Side chain choices for a minibinder against a DUF4325 domain

A leucine on one of the target's helices marks this binding site, with side chains from the binder's first and third helices gathered around it. The target is a DUF4325 domain-containing protein from Flavobacteriaceae, and the binder is a helical minibinder of 79 residues.

Target sequence: MKISVLDIIKSELATNLTDGSVLFEAIKSHKPSEITISFVGVRRISTLFLNESIGQYAMNNATDIQELKFEYPAGKEMFSFKVNDVIENALMGDEYDTLIDNALLSM

Starting binder: SKELENAVEMFIKFLRTTARQALQRKSPALMRLLEAAIADYKKYKDNAEKLRELLDKYQKEYAEIEEKVDAEVMRRAHN

Structure prediction before any mutation:
């Protein structure tokens, strides 16, 4: 099943947390092997969007995330670099995020 | 209130992502953005409308910084 980022967020700009949450909700119930995420038609992505969507999905599906397939627009080489980076970081765990949360909550 | 809880949750997600990227990319600009955002969070954490306004602003600033970092990465990869 191909999931179009453009169609899901209704924007060529995949750059904010709200749109990232929308994509996550659309994919969260599927297994990585069942879906291809397509960035065709998307002009810009940000790590804010990617962490909230694909990063969160990778944390929840760490054992089989390597089966998740992607489709990228021509000429957007940075897209695959960012997606792979976000997945790698998500698989490294959240110990750093916990330290940040504790610092903010202790205020 | 649910409105405040959602605004806080989204702002904290912004802080976490920015912190990871500032450290991973060793970006002084992202570190400065993070520090400014933390200060605003401490000041406005009980005001949902202000947090949403600030988050919108900070997400735009983040995107501008990230675009410059991406251009730098692409130049290094090309060379």
């Amino acid at each position: 099943m191909k999931i179009s980022v453009l169609d899901i967020i209704k924007s060529e700009l995949a750059t904010n947390l709200t749109d990232g949450s929308v994509l996550f909700e659309a994919i969260k119930s599927h297994k990585p092997s069942e879906i291809t995420i397509s960035f065709v038609g998307v002009r810009r992505i940000s790590t804010l969007f990617l962490n909230e969507s694909i990063g969160q999905y990778a944390m929840n599906n760490a054992t089989d995330i390597q089966e998740l397939k992607f489709e990228y627009p021509a000429g957007k080489e940075m897209f695959s670099f960012k997606v792979n980076d976000v997945i790698e970081n998500a698989l490294m765990g959240d110990e750093y995020d916990t330290l940040i949360d504790n610092a903010l909550l202790s205020m | 209130s649910k409105e405040l809880e959602n605004a806080v949750e989204m702002f904290i997600k912004f802080l976490r992502t920015t912190a990871r990227q500032a450290l991973q990319r060793k970006s002084p600009a992202l570190m400065r953005l993070l520090e400014a955002a933390i200060a605003d969070y401490k000041k406005y954490k009980d005001n949902a409308e202000k947090l949403r306004e600030l988050l919108d602003k900070y997400q735009k600033e983040y995107a501008e910084i990230e675009e410059k970092v991406d251009a730098e990465v692409m130049r290094r990869a090309h060379n």

Nothing here is measured: the structures are computed, and every verdict on binding is a prediction drawn from a modeled interface. All mutations are in the binder. Each mutant is made from, and compared with, the best design so far, which I call the parent.

The first mutant has K to Y at position 13, in helix 1, and its predicted affinity is far lower. The parent's lysine lies against target E52 and forms a salt bridge with it. Tyrosine has no positive charge to offer that acid, which is a plausible cause, but the mutant cannot be placed reliably on the target, so its contacts are unknown.

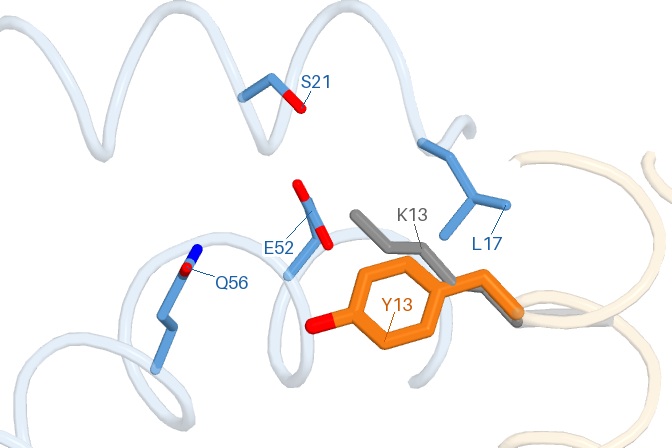
K to Y at position 13, with the old side chain in gray, the new one in orange, and target L17, S21, E52 and Q56 in blue. Dashes in these pictures mark polar contacts in a single prediction; some don't hold up in repeat predictions, and the text doesn't count them.

Combining L to Y at position 23, in helix 1, with Q to N at position 59, in helix 3, is strongly disfavored by the calculation. The tyrosine keeps the leucine's contact with target Y96 and adds L99. The shorter asparagine still touches target N16 and hydrogen bonds to the L17 backbone, but no longer reaches L48, the central leucine. That gap may matter, though either mutation could be responsible.

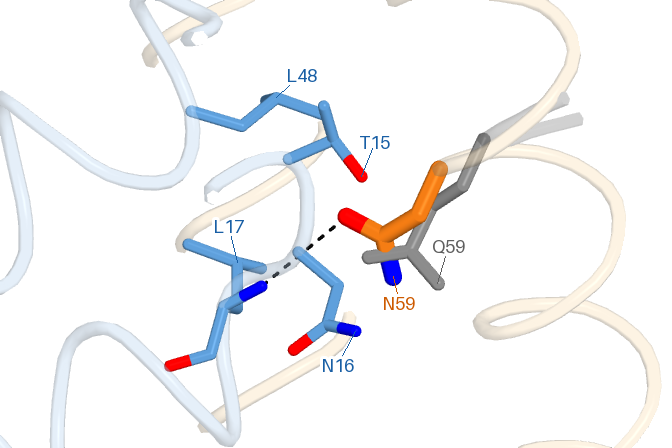
Q to N at position 59, beside target T15, N16, L17 and L48.

E to K at position 66, in helix 3, is predicted to diminish binding sharply. The glutamate nestles against target S46, T47 and K82, hydrogen bonding to both the backbone and side chain of T47 and pairing with the charge of K82. The mutant yields no trustworthy arrangement of the complex. Presumably lysine fails because it cannot accept those hydrogen bonds and brings a like charge toward K82.

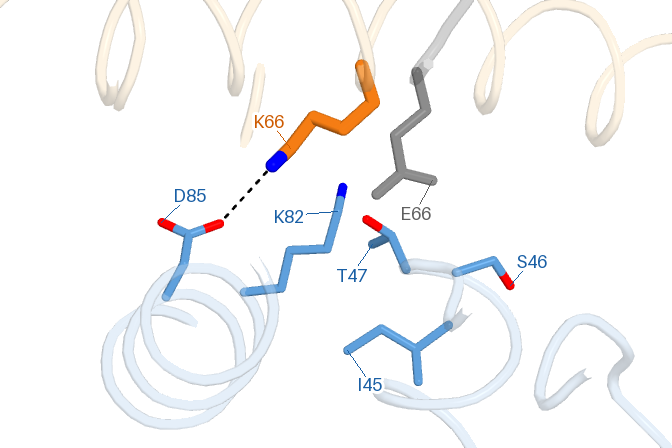
E to K at position 66, with target S46, T47, K82 and D85.

With D to S at position 70, a turn further along helix 3, predicted affinity is lower. Serine keeps the aspartate's contact with target M78 but gives up its salt bridge to K82. A side chain this small may have little to offer in exchange.

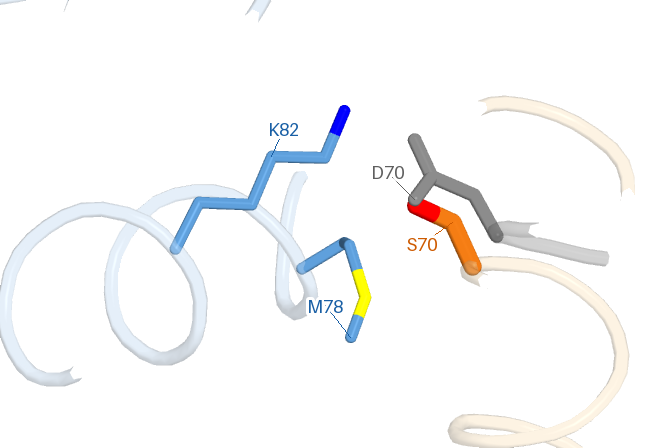
D to S at position 70, near target M78 and K82.

R to Y at position 16, in helix 1, leaves predicted affinity about the same. The salt bridge to target D101 becomes a hydrogen bond, and the ring rests against D97, I100, D101 and L104. Meanwhile binder L15 loses touch with target L104. The gains and losses seem to cancel, and the starting design remains the parent.

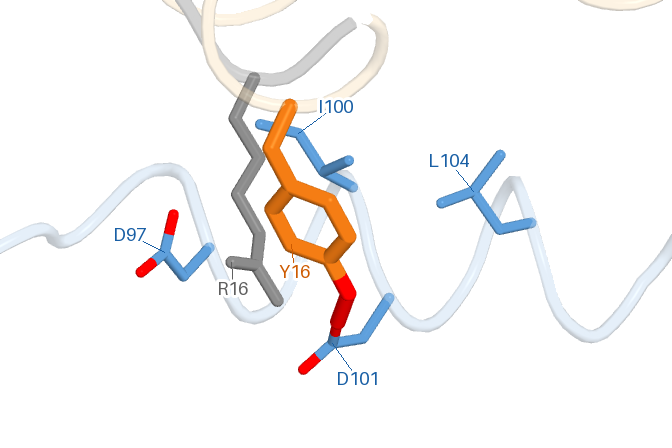
R to Y at position 16, among target D97, I100, D101 and L104.

The calculation is indifferent to K to V at position 42, in helix 2, together with E to W at position 67, in helix 3. Valine drops the lysine's contact with target M107, while tryptophan leans on target R44 where glutamate forms a salt bridge. Binder E64 picks up a bridge to R44, perhaps compensating, and binder R25 comes close to the like charge of target K82. Neither mutation is kept.

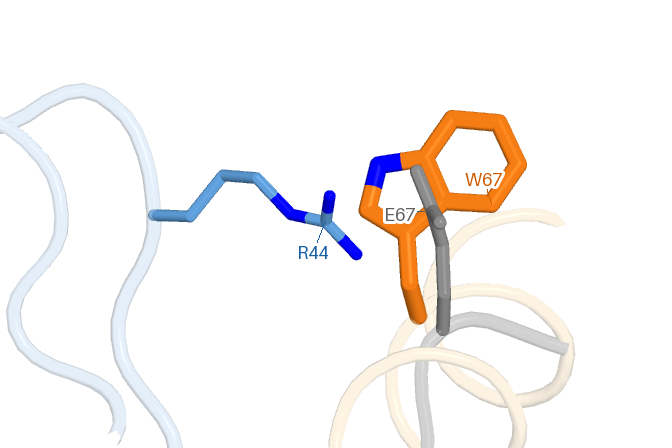
E to W at position 67, next to target R44.

A to V at position 63, in helix 3, is predicted to boost binding. Alanine makes no lasting contact with the target, whereas valine reaches T15 in a target loop. Its extra methyl groups probably fill some unused space, and no polar interaction is sacrificed. This mutant becomes the parent.

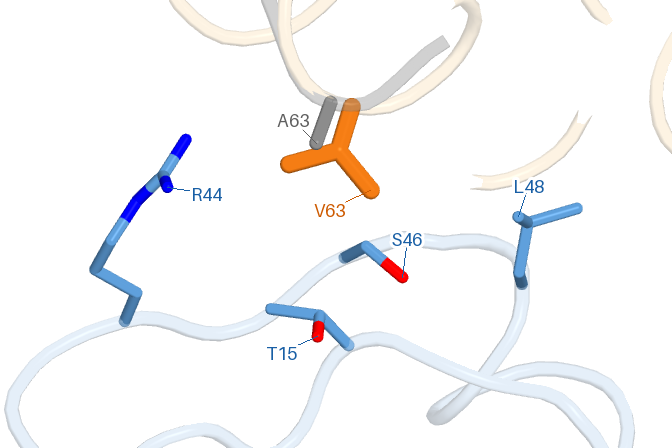
A to V at position 63, with target T15, R44, S46 and L48.

R to H at position 16 makes no real difference to predicted affinity. In this parent, arginine touches target D97 and I100 and forms a salt bridge with D101. Histidine keeps that packing and hydrogen bonds to D101 and the D97 backbone, apparently an even trade for the ion pair. Arginine stays.

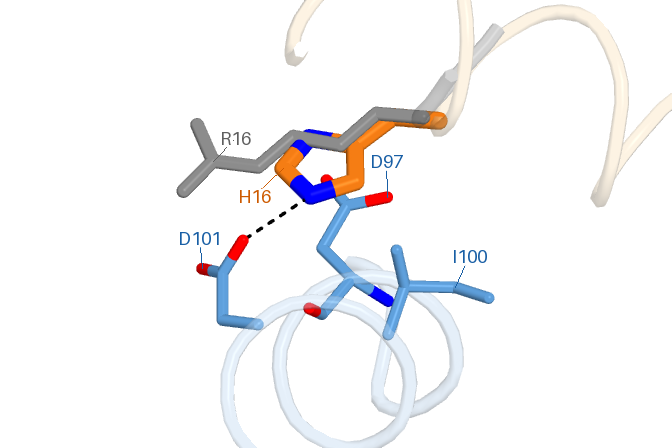
R to H at position 16, facing target D97, I100 and D101.

Predicted affinity also holds steady with E to D at position 67. The shorter acid still forms the salt bridge to target R44, so the interface chemistry hardly changes, and the parent stands.

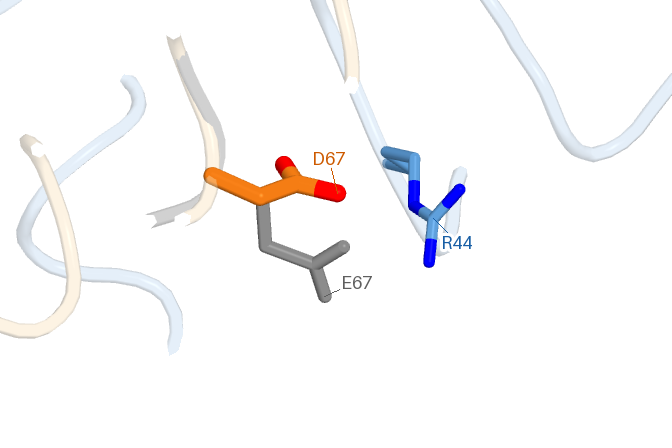
E to D at position 67, alongside target R44.

D to Q at position 70 comes out level with the parent in the calculation and is not adopted. Glutamine touches target M78 but loses the K82 salt bridge, and binder M74 parts from target E77. So the missing bridge alone cannot explain the serine result. The longer glutamine may cover this surface better, although the two mutants also have different parents.

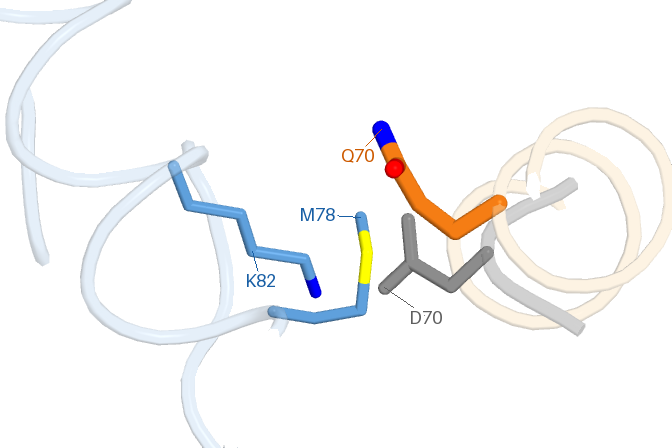
D to Q at position 70, with target M78 and K82.

Pairing E to K at position 66 with D to N at position 70 gives far lower predicted affinity. The acids that face target K82 are both removed, including the one that hydrogen bonds to T47, and the modeled complex is too uncertain to read. Lysine at 66 is very damaging by itself in the starting design, so it is the likely cause. The asparagine's share is unknown.

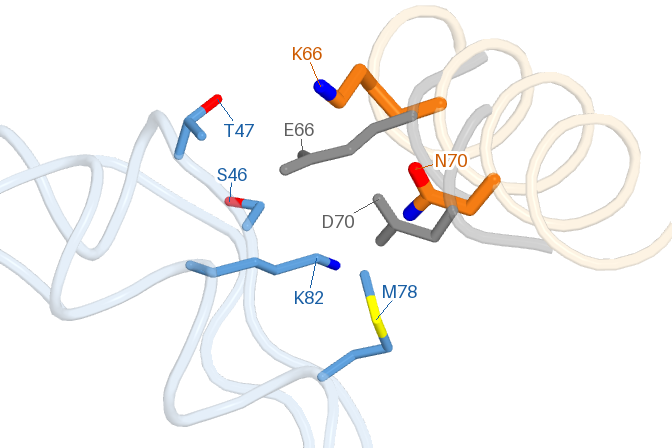
E to K at position 66 and D to N at position 70, with target S46, T47, M78 and K82.

F to R at position 14, in helix 1, is heavily disfavored by the calculation. Phenylalanine sits against target L48, while arginine touches L17 instead. Nearby packing also goes: binder M10 with target L17, binder K13 with target E52, and binder Q59 with target N16. A charged group in this greasy patch probably unsettles the whole neighborhood.

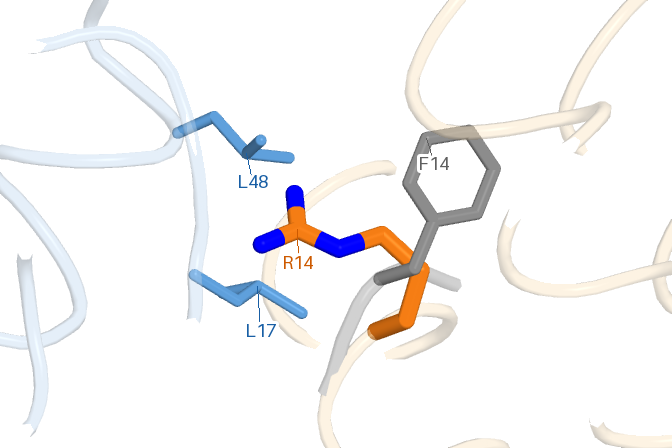
F to R at position 14, near target L17 and L48.

K to Y at position 13, now on the parent carrying V63, is again predicted to diminish binding greatly. This time the contacts can be read. Tyrosine touches target L17 and E52 and hydrogen bonds to the backbone of N51 and E52, but the E52 salt bridge is gone, and binder L23 leaves target Y96. The new contacts appear to be a poor substitute for the charge pair.

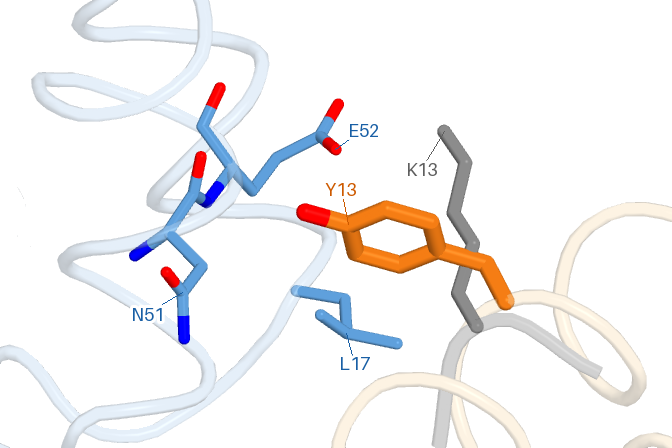
K to Y at position 13, with target L17, N51 and E52.

Predicted affinity is higher with A to L at position 19, in helix 1. Alanine reaches only target I100, whereas leucine spreads across I100, A103 and L104, a nonpolar stripe on a target helix. Binder L34 also meets target M107, and binder K42 hydrogen bonds to the M107 backbone, while binder R16 and L23 lose their packing with target D97 and Y96, respectively. Better burial of the stripe is the likely benefit. The new parent carries L19 and V63.

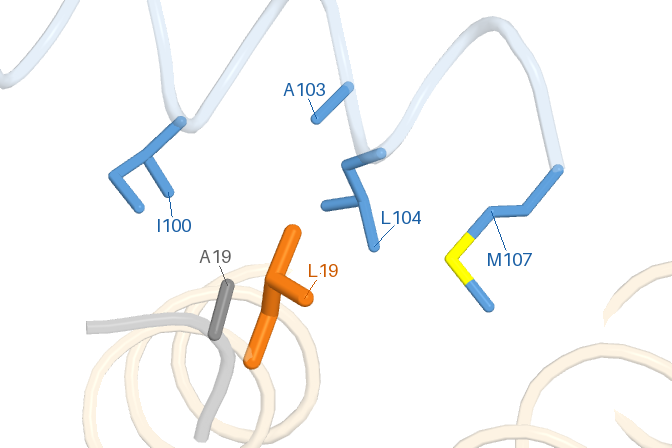
A to L at position 19, beside target I100, A103, L104 and M107.

R to Q at position 20, in helix 1, plus Y to F at position 62, in helix 3, is favored by the calculation. Glutamine stays against target Y96 and exchanges the D97 salt bridge for a hydrogen bond to N51. Phenylalanine stays on target L48 but lacks the hydroxyl that bonds to T47. Around them, binder R16 takes over the bridge to target D97, and binder T17 gains contact with target T47 and a hydrogen bond to N51. The rearranged polar network may be what helps, but neither mutation is tested alone. Both pass into the parent.

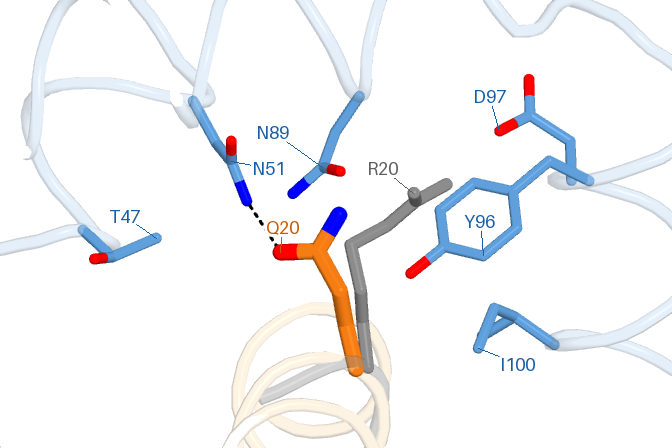
R to Q at position 20, with target T47, N51, Y96 and D97 among the residues shown.

D to E at position 70 has little effect on predicted affinity. Glutamate preserves the contacts with target M78 and K82, salt bridge included. Binder F62 gains contact with target T47, and binder E66 loses its packing against K82. Either acid seems to serve, and aspartate is retained.

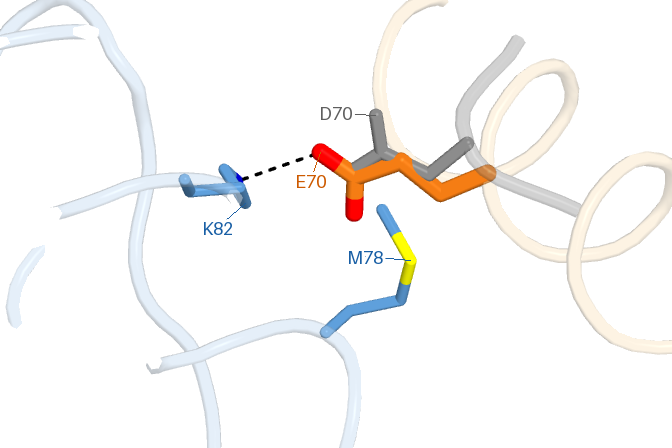
D to E at position 70, next to target M78 and K82.

Q to T at position 59 is neither favored nor disfavored by the calculation. Threonine gives up target L17, including the backbone hydrogen bond, yet still touches N16 and L48. The earlier asparagine keeps that bond and loses L48, which hints that L48 matters more, though its partner mutation clouds the comparison. The parent keeps glutamine.

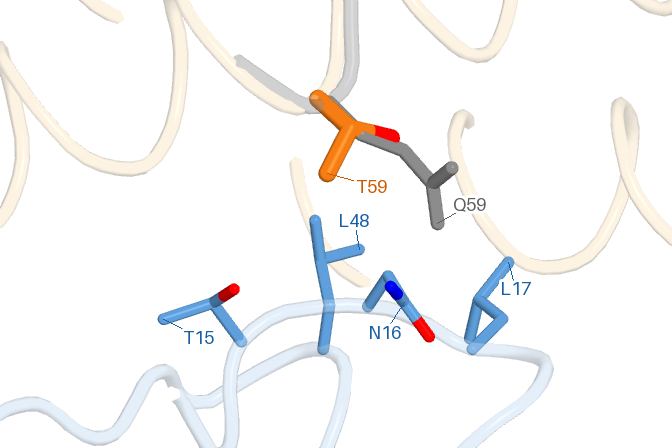
Q to T at position 59, among target T15, N16, L17 and L48.

On its own, E to W at position 67 leaves predicted binding essentially unchanged and is not kept. The salt bridge to target R44 gives way to contact between the indole ring and that arginine. Aromatic rings are often good partners for arginine, which may explain the tolerance.

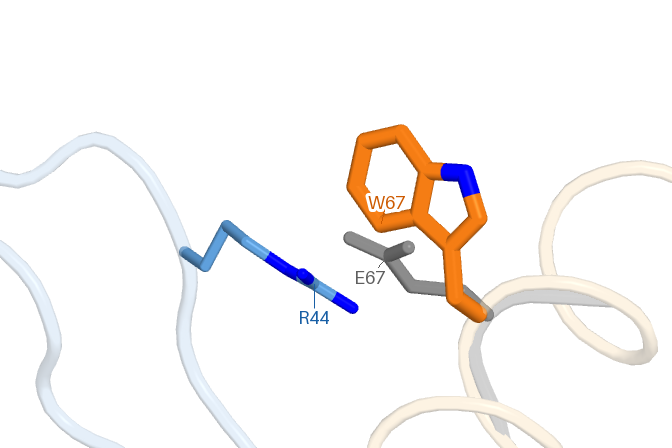
E to W at position 67, with target R44.

E to K at position 64, in helix 3, gives about the same predicted affinity as the parent, so glutamate stays. The glutamate forms a salt bridge with target R44, while lysine finds no consistent partner. The charge reversal may cost little because the flexible lysine can turn toward solvent and binder E67 remains available to R44.

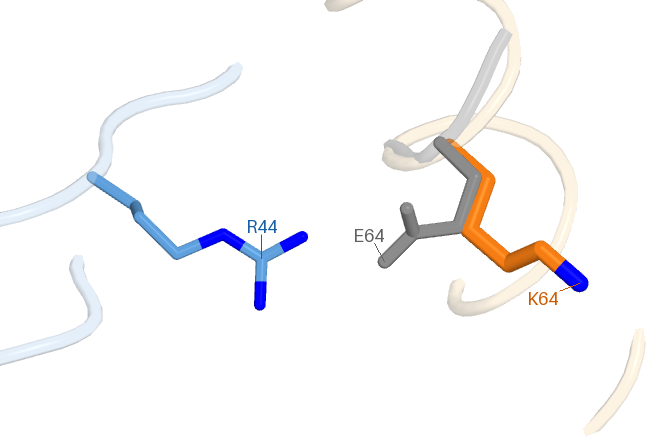
E to K at position 64, near target R44.

The best design overall carries A to L at position 19, R to Q at position 20, Y to F at position 62 and A to V at position 63. Its predicted affinity is far higher than that of the start, and its interface is modeled with confidence.

Final binder: SKELENAVEMFIKFLRTTLQQALQRKSPALMRLLEAAIADYKKYKDNAEKLRELLDKYQKEFVEIEEKVDAEVMRRAHN

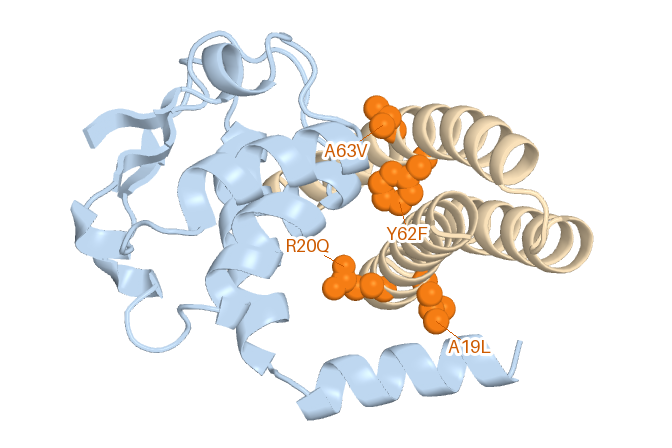
The whole final complex, with the target in pale blue, the binder in pale orange, and side chains that differ from the start as orange spheres.

Against this target, the predictions favor nonpolar coverage flanked by a few specific polar contacts. The nonpolar part consists of aromatic rings at binder positions 14 and 62 against target L48, a leucine at 19 across target I100, A103 and L104, and a valine at 63 against target T15. The main polar anchors appear to be glutamate at 66, for target T47 and K82, and lysine at 13, for target E52. Glutamine at 20, bonding to target N51, is favored in company with phenylalanine at 62.

The calculation tolerates the substitutions tried at binder positions 16, 64 and 67, as well as threonine at 59 and glutamate or glutamine at 70, so many of the modeled salt bridges look replaceable. It disfavors arginine at 14, lysine at 66, tyrosine at 13, serine at 70, and the pairing of tyrosine at 23 with asparagine at 59.